# Reshaping an antibody against a YscF-family protein

The binder covers a mostly helical surface of a YscF-family type III secretion system protein from Succinatimonas. Its light chain lies over a largely nonpolar patch, and its heavy chain over a more charged one. Nothing here rests on binding measurements: every structure and outcome is computed.

Target: MEISGSSFADMIKTGMDNMSEKAEQMKEKMANISSLDSTEDQQAALLEMQFEMGQYNAVMELTANLVKSLSESIKSISQKVS

Starting antibody Fv: VH: QVQLQESGPGLVKPSETLSLTCTVSGGSISSGISNWGWIRQPPGKGLEWIGSISKSGITNYNPSLKSRVTISVDTSKNQFSLKMNSMTAADTAVYYCARDKRRRKKDKGKSGYNYFAYWGQGTLVTVSS VL: QSALTQPPSVSGAPGQRVAISCTGSSAIIVNLRYVHWYQQLPRTAPKLLIYGNDERPSGVPDRFSGSQSGTSASLVITGLQPEDEADYFCQSFNLLLFTEVFGTGTKVTVL

Computed backbone of the complex, before any changes:
């Protein structure tokens, strides 16, 4: 399968936009933790955030790999022209 | 054992809003860290994830449906709900609610994952005039 | 643009082994982590069969097993039984979109 450099750039942008949206949701929830009724509720919310952070990190890793792929694609095009 | 039951109208007119509720029993939405999801299946077709919500309100939606879908949770009633605007004949499907459990592998170097551990029986929604 | 592709059907005689593949359309876009499997008997809701690539929930017979390598996963049914005739769906997560993705589904027929 052939993927163009602009296709990688679009995927990177999509990944970054989705990470930004997730981060904003997480920040909003963290700001409200102290207003929860009990320590048990606060602990459950923090466990939820740990899982969300794990998912966020997985998307960050994917996005980093896409940037690397884009860089390699650009190098391949440059070598052909020379 | 956690049980889920969908409720709502079986018939919706074109352009109107679908409203479904999932009632959870045998467990509490407010305990733990599960997500709560909606999945649909057109007759004779495959499964399509609509969206999910955590008890704290973190949502993920299928991008193809996001502009017309809202999922909400009411922990006091132990329920979560789906609203889908601008219904068309293409939206005719069985709608399932599901508990989306979160887990980590024993090898702690990896991020967690989630899967739909418990499903409701499903409710057929027909979009017709 | 299906995210997870499965064969439309597989078949086997009672006692035989069948395997169902689940393949991502691109390793970069889809499913770098974990695959789950669901069994859907005729006119019923899907039921969890395998989670986390290879874990069986309580009550699922050990003749069902799963594995994952790269962008491909497999569900294997050994000792095929008539009651295994059903639709089977794989499922994973699209990291780019933050979305749950189901496979296209496979009908297992017991001959």
């Amino acid at each position: 399968m052939e993927i163009s450099g602009s296709s990688f750039a679009d995927m990177i942008k999509t990944g970054m936009d989705n990470m930004s949206e997730k981060a904003e949701q997480m920040k909003e929830k963290m700001a409200n933790i102290s207003s929860l009724d009990s320590t048990e509720d606060q602990q459950a919310a923090l466990l939820e955030m740990q899982f969300e952070m794990g998912q966020y990190n997985a998307v960050m890793e994917l996005t980093a790999n896409l940037v690397k792929s884009l860089s390699e694609s650009i190098k391949s095009i440059s070598q052909k022209v020379s | 054992q956690v049980q889920l039951q969908e409720s709502g109208p079986g018939l919706v007119k074109p352009s109107e809003t679908l409203s479904l509720t999932c009632t959870v029993s045998g467990g509490s939405i407010s305990s733990g860290i599960s997500n709560w999801g909606w999945i649909r299946q057109p007759p004779g077709k495959g499964l399509e994830w609509i969206g999910s919500i955590s008890k704290s309100g973190i949502t993920n939606y299928n991008p193809s449906l996001k502009s017309r879908v809202t999922i909400s949770v009411d922990t006091s009633k132990n329920q979560f709900s789906l609203k889908m605007n601008s219904m068309t004949a293409a939206d005719t499907a069985v709608y399932y609610c599901a508990r989306d459990k979160r887990r980590r592998k024993k090898d702690k170097g990896k991020s967690g994952y989630n899967y739909f551990a418990y499903w409701g029986q499903g409710t057929l929604v027909t979009v017709s005039s | 643009q299906s995210a997870l592709t499965q064969p439309p059907s597989v078949s086997g005689a009672p006692g035989q082994r069948v395997a169902i593949s689940c393949t991502g359309s691109s390793a970069i876009i889809v499913n770098l982590r974990y695959v789950h499997w669901y069994q859907q008997l005729p006119r019923t809701a899907p039921k969890l069969l395998i989670y986390g690539n290879d874990e069986r929930p309580s009550g699922v017979p050990d003749r069902f097993s799963g594995s994952q390598s790269g962008t491909s996963a497999s569900l294997v049914i050994t000792g095929l039984q008539p009651e295994d005739e059903a639709d089977y769906f794989c499922q994973s997560f699209n990291l780019l979109l933050f979305t749950e993705v189901f496979g296209t589904g496979t009908k297992v027929t017991v001959l």

H: and L: mark the binder's heavy and light chains, each numbered sequentially; unprefixed residues belong to the target. Each round alters the parent, the best design so far.

## Round 1: H:K55R

H:Lys55, in CDR-H2, rests against Ala44. Would arginine tighten or loosen the predicted grip?

Result: Tighten it, and this becomes the parent. Arginine keeps the Ala44 contact and adds a salt bridge to Asp41, probably thanks to its longer reach.

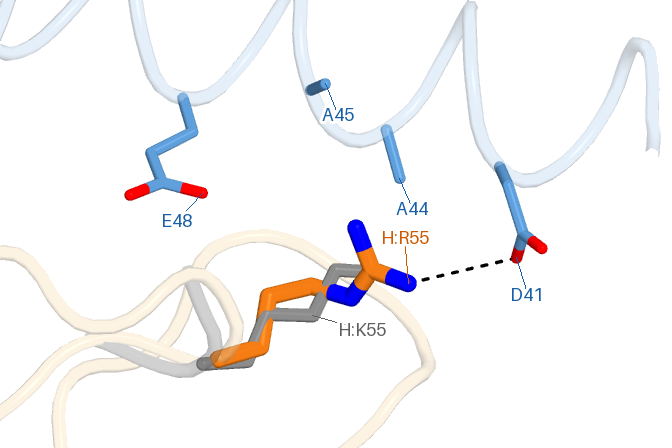
H:K55R near Asp41, Ala44 and Glu48, with the old side chain gray, the new one orange and target residues blue. Only one of the repeated predictions is pictured each time, with dashes for its possible hydrogen bonds; the description keeps to bonds found in a majority of the models.

## Round 2: H:I33H/H:R103W

H:Ile33, in CDR-H1, lies against Leu47, Glu48 and Phe51; H:Arg103, in CDR-H3, grazes Phe51. Should we expect histidine and tryptophan to leave binding intact, or change it?

Result: Change it, much for the worse, with no reliable pose predicted. The rings may crowd the area around Phe51, but neither swap can be blamed individually.

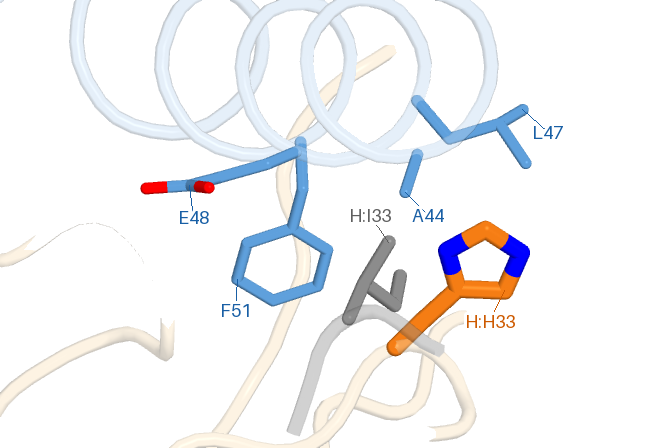
H:I33H, laid onto the parent's pose, near Leu47, Glu48 and Phe51.

## Round 3: H:I58R

H:Ile58, in CDR-H2, nestles among Gln25, Lys29 and Glu52. Does arginine make a better or a worse predicted binder?

Result: A worse one. Arginine still touches Lys29 but brings like charges together, and nearby hydrogen bonds to Glu48 and Gln25 disappear. Repulsion is the likely cause.

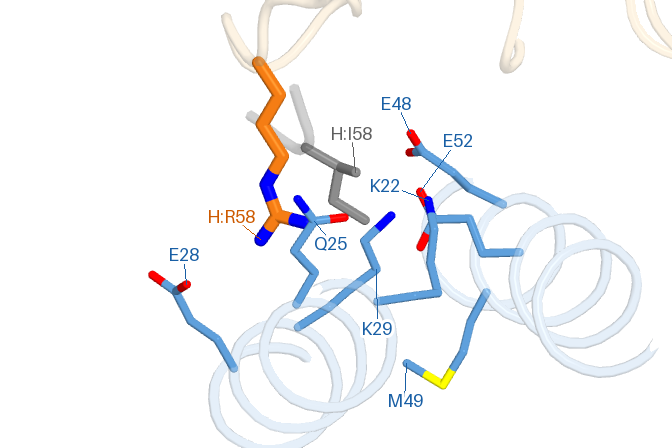
H:I58R near Gln25, Lys29 and Glu52.

## Round 4: L:L96V

L:Leu96, in CDR-L3, sits against Met11, Thr14, Gly15 and Leu62, its backbone hydrogen-bonded to Asn18. Any predicted binding penalty from valine?

Result: Yes, a penalty. Valine only skims that patch and the hydrogen bond goes; it seems too short to fill the space.

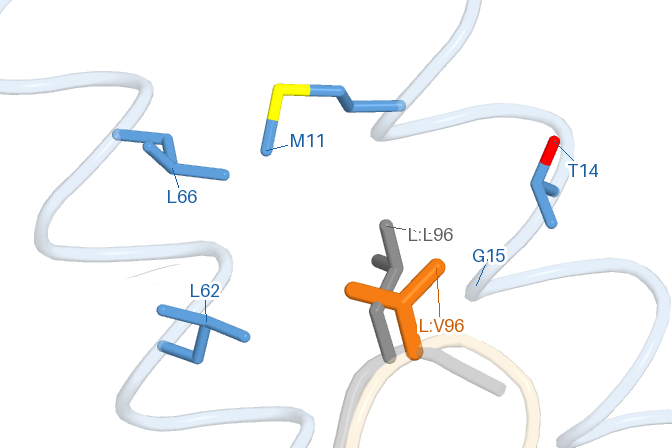
L:L96V near Met11, Thr14, Gly15 and Leu62.

## Round 5: H:I33F

Would phenylalanine, replacing H:Ile33 against Leu47, Glu48 and Phe51, strengthen or weaken the modelled hold?

Result: Weaken it. The ring keeps Leu47 and Phe51 but loses Glu48, although other binder residues gain contacts there. A rigid ring may fit this spot poorly.

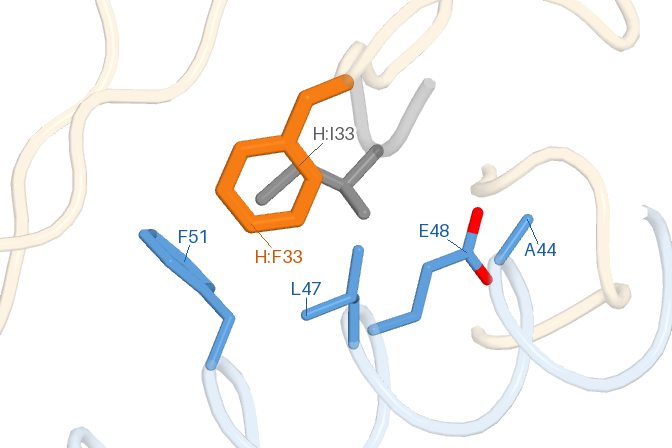
H:I33F near Leu47, Glu48 and Phe51.

## Round 6: H:S54G

H:Ser54, in CDR-H2, touches and hydrogen-bonds to Glu48. Should we expect glycine to preserve binding, or alter it?

Result: Alter it, for the better in the model, giving a new parent. Glycine hardly meets Glu48, but the backbones of H:Arg55 and H:Ser56 now hydrogen-bond to it. Removing the side chain plausibly lets the loop settle around the carboxylate.

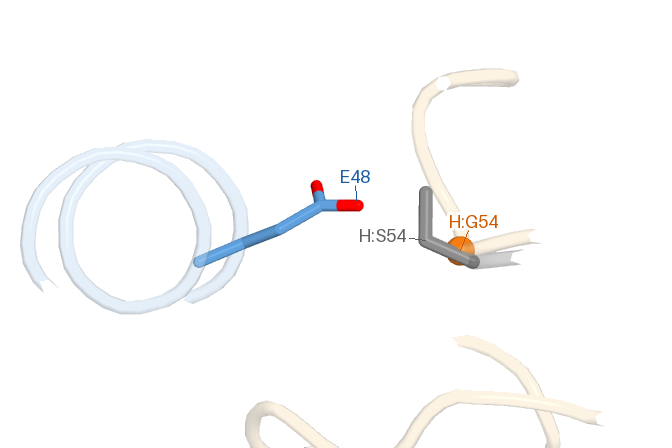
H:S54G beside Glu48.

## Round 7: H:R102S/L:F98E

H:Arg102, in CDR-H3, leans on Phe51 and forms a salt bridge with Glu52. L:Phe98, in CDR-L3, contacts Asn18, Lys22, Gln55 and Val59. Do serine and glutamate yield a better or a worse predicted binder?

Result: A far worse one, without a trustworthy pose. Losing either the positive charge or the aromatic packing could be responsible.

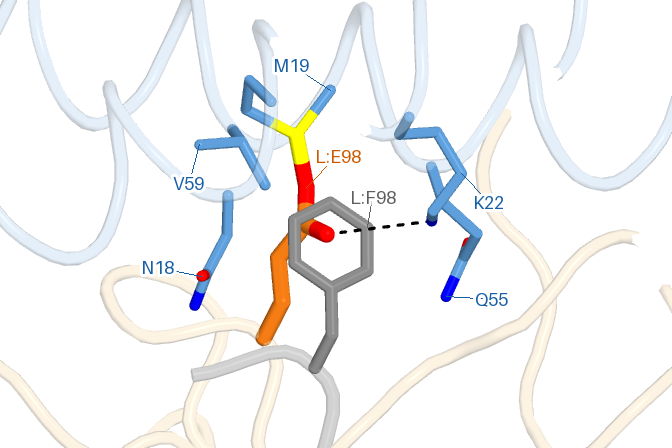
L:F98E near Asn18, Lys22, Gln55 and Val59.

## Round 8: H:G57L

H:Gly57, in CDR-H2, brushes Gln25 and Lys29. Does leucine carry a predicted binding cost?

Result: Yes, a heavy one. Leucine only brushes Lys29. Despite new contacts elsewhere, H:Ser56 loses its backbone bond to Lys29, and H:Ile33 leaves Glu48 and Phe51. The loop may need a shape that glycine adopts most easily.

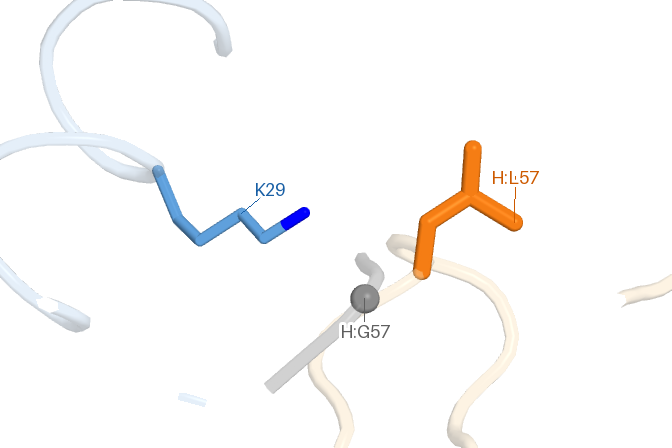
H:G57L beside Lys29.

## Round 9: H:N114S

H:Asn114, in CDR-H3, makes glancing contact with Gln55. Would serine tighten or loosen the computed grip?

Result: Loosen it. Serine grazes Phe51 instead, while H:Ile33 slips off Glu48 and Phe51. Asparagine may support the surrounding loops; its own light contact explains little.

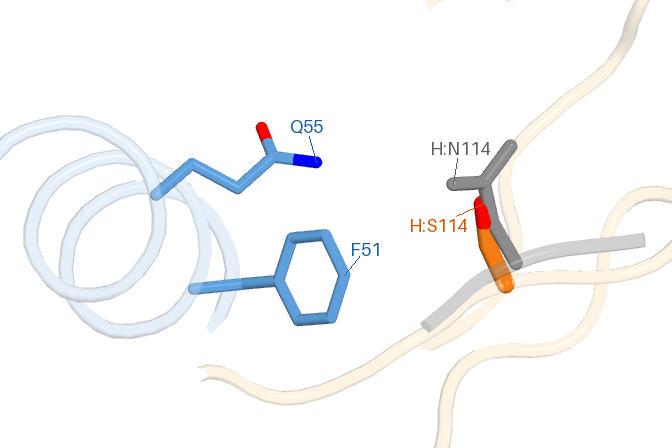
H:N114S near Phe51 and Gln55.

## Round 10: H:I33K/L:N53D

H:Ile33 still meets Leu47, Glu48 and Phe51, whereas L:Asn53, in CDR-L2, has no lasting target contact. Should we expect lysine and aspartate to leave binding as it is, or change it?

Result: Change it, for the better as predicted, and both swaps enter the parent. Lysine keeps only Leu47, and aspartate makes no stable contact. H:Arg102 moves its salt bridge from Glu52 to Glu48, and the H:Thr59 backbone gains a hydrogen bond to Lys22. A flexible, positive chain may suit this acidic neighborhood better than a ring, but neither swap is tested alone.

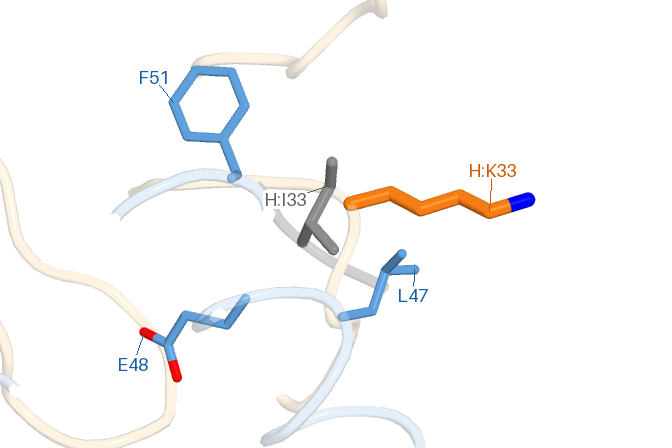
H:I33K near Leu47, Glu48 and Phe51.

## Round 11: H:R103K

H:Arg103 only just reaches Phe51. Does lysine make the predicted binder better or worse?

Result: Neither; it stays comparable, so the parent stands. Lysine retains the charge and the faint contact, which probably makes it an equivalent.

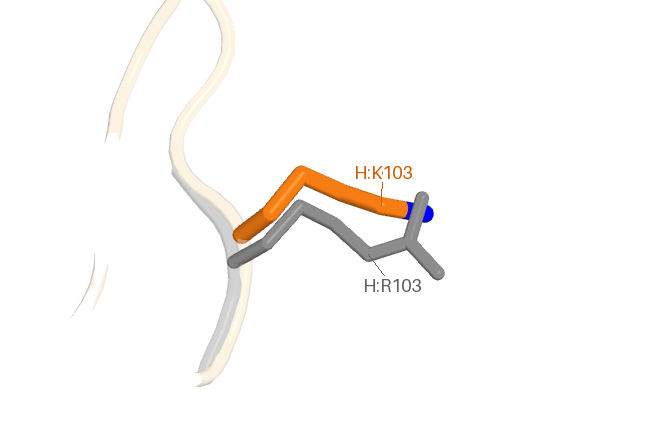
H:R103K, with no target residue close enough to be drawn.

## Round 12: H:N35S

H:Asn35, in CDR-H1, lightly touches Glu52. Any modelled binding penalty from serine?

Result: None, and no bonus either. Serine loses steady contact with the target, while H:Arg102 regains its Glu52 salt bridge. Asparagine's touch seems dispensable.

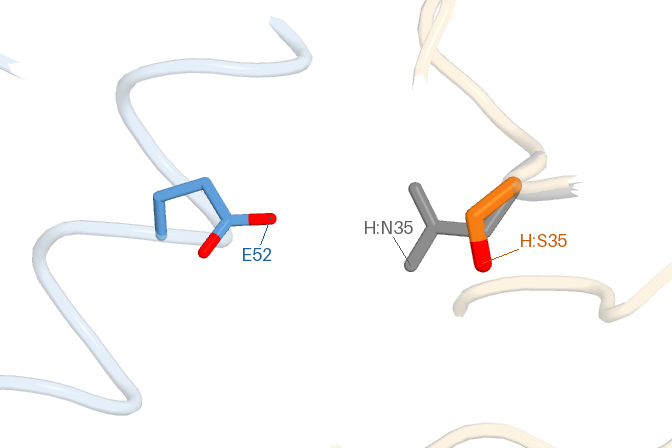
H:N35S near Glu52.

## Round 13: H:N35E

Would glutamate in place of H:Asn35, at the edge of Glu52, firm up or relax the predicted grip?

Result: Neither, likely, and asparagine stays. Glutamate puts a negative charge near Glu52, but H:Arg102 again bridges to that residue, perhaps offsetting the repulsion.

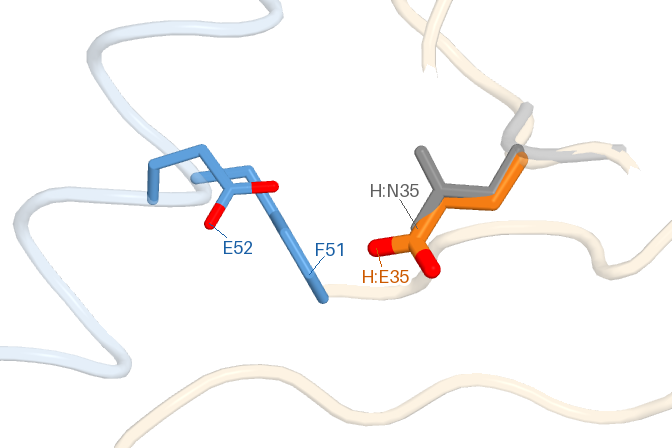
H:N35E near Phe51 and Glu52.

## Round 14: H:S30P

H:Ser30, in CDR-H1, skims Asp41 and Ala44. Should we expect proline to leave binding intact, or shift it?

Result: Shift it, sharply for the worse in the prediction. Proline skims only Ala44. Despite gains elsewhere, H:Lys33 loses Leu47 and H:Arg55 its packing against Ala44, suggesting that the constrained backbone displaces both loops.

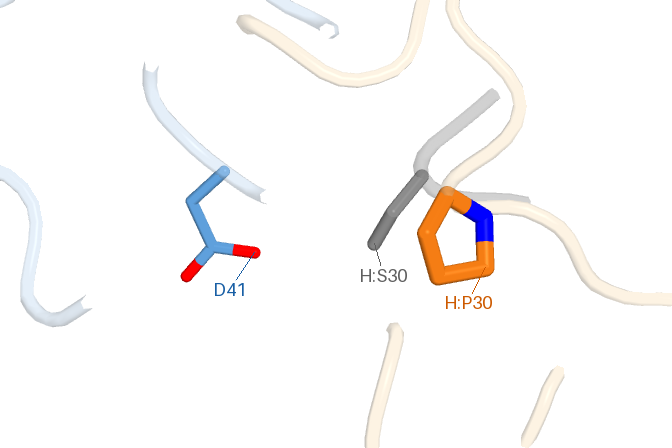
H:S30P near Asp41.

## Round 15: H:G57N

H:Gly57 lies just within reach of Gln25 and Lys29. Does asparagine give a better or a worse modelled binder?

Result: A much worse one. Asparagine grazes Lys29, and L:Leu96 loses Thr14, changes too modest to explain the drop. Since polar and nonpolar replacements both fare badly, the problem is probably having a side chain at all.

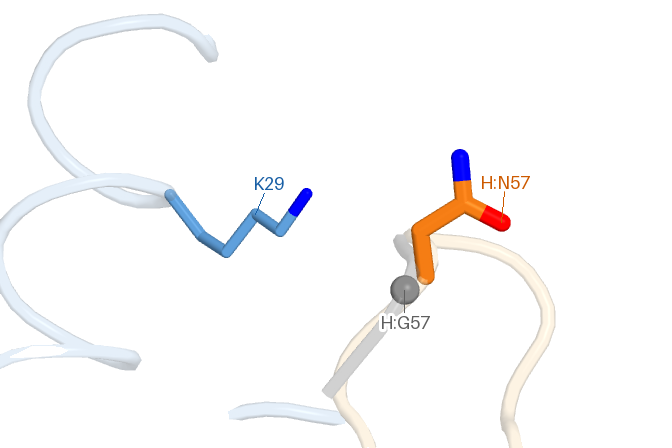
H:G57N beside Lys29.

## Round 16: L:F93L

L:Phe93, in CDR-L3, rests on Gln55. Is there a predicted price in binding for leucine?

Result: None, but no gain, so the parent is kept. Leucine has only a faint contact with Gln55, suggesting that the ring's packing contributes little.

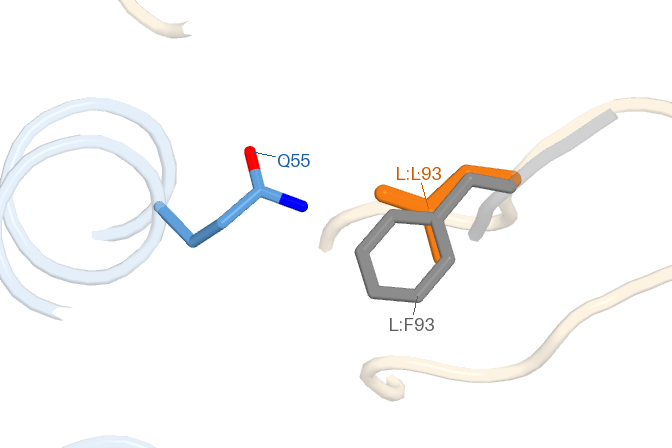
L:F93L beside Gln55.

## Round 17: H:S30D/H:R102Y

H:Ser30 borders Asp41 and Ala44; H:Arg102 presses against Phe51 and Glu48, pairing with the latter's charge. Would aspartate and tyrosine tighten or loosen the predicted grip?

Result: Loosen it greatly, leaving no dependable pose. The pair adds negative charge and removes positive charge beside an acidic surface. Either swap could be the cause.

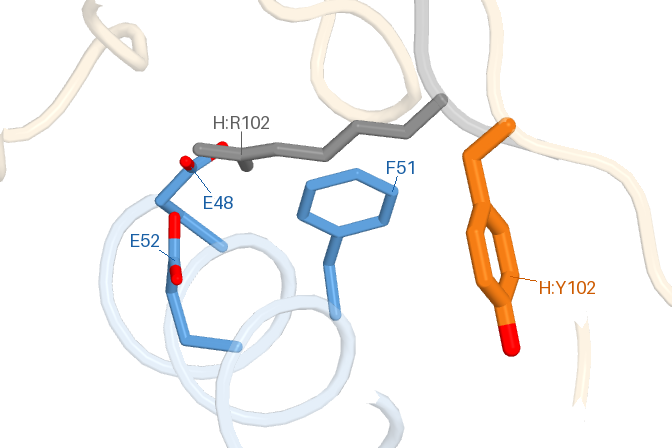
H:R102Y near Glu48, Phe51 and Glu52.

## The best design

The round 10 design, carrying H:I33K/H:S54G/H:K55R/L:N53D, is the best overall. It is predicted to bind far better than the start, with moderate confidence in the modelled interface.

Final design: VH: QVQLQESGPGLVKPSETLSLTCTVSGGSISSGKSNWGWIRQPPGKGLEWIGSIGRSGITNYNPSLKSRVTISVDTSKNQFSLKMNSMTAADTAVYYCARDKRRRKKDKGKSGYNYFAYWGQGTLVTVSS VL: QSALTQPPSVSGAPGQRVAISCTGSSAIIVNLRYVHWYQQLPRTAPKLLIYGDDERPSGVPDRFSGSQSGTSASLVITGLQPEDEADYFCQSFNLLLFTEVFGTGTKVTVL

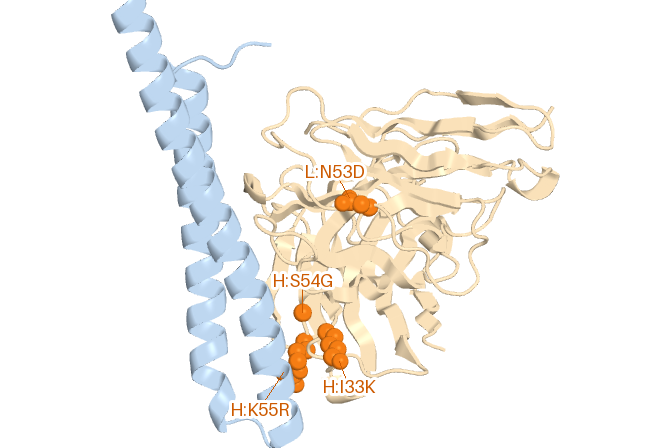
The whole final complex, with the target pale blue, the binder pale orange and side chains that differ from the start as orange spheres.

## What this target wants

Along the acidic stretch, the predictions favor long, positive side chains: H:Arg55 for Asp41, and H:Arg102 for Glu48 or Glu52, though the latter arginine is only replaced in paired swaps. H:Lys33 fits beside Leu47, with its benefit inseparable from that of L:N53D.

In CDR-H2, they favor H:Gly54 and H:Gly57, backbone hydrogen bonds to Glu48, Lys29 and Gln25, and nonpolar H:Ile58. On the light chain, they favor the full-length L:Leu96 against Met11 and Leu62, with L:Phe98, never swapped alone, covering Gln55 and Val59.

H:Asn35, H:Arg103 and L:Phe93 tolerate the single swaps tried. The predictions argue against rings at H:33, proline at H:30, side chains at H:57, positive charge at H:58 beside Lys29, and shortening L:Leu96 or H:Asn114.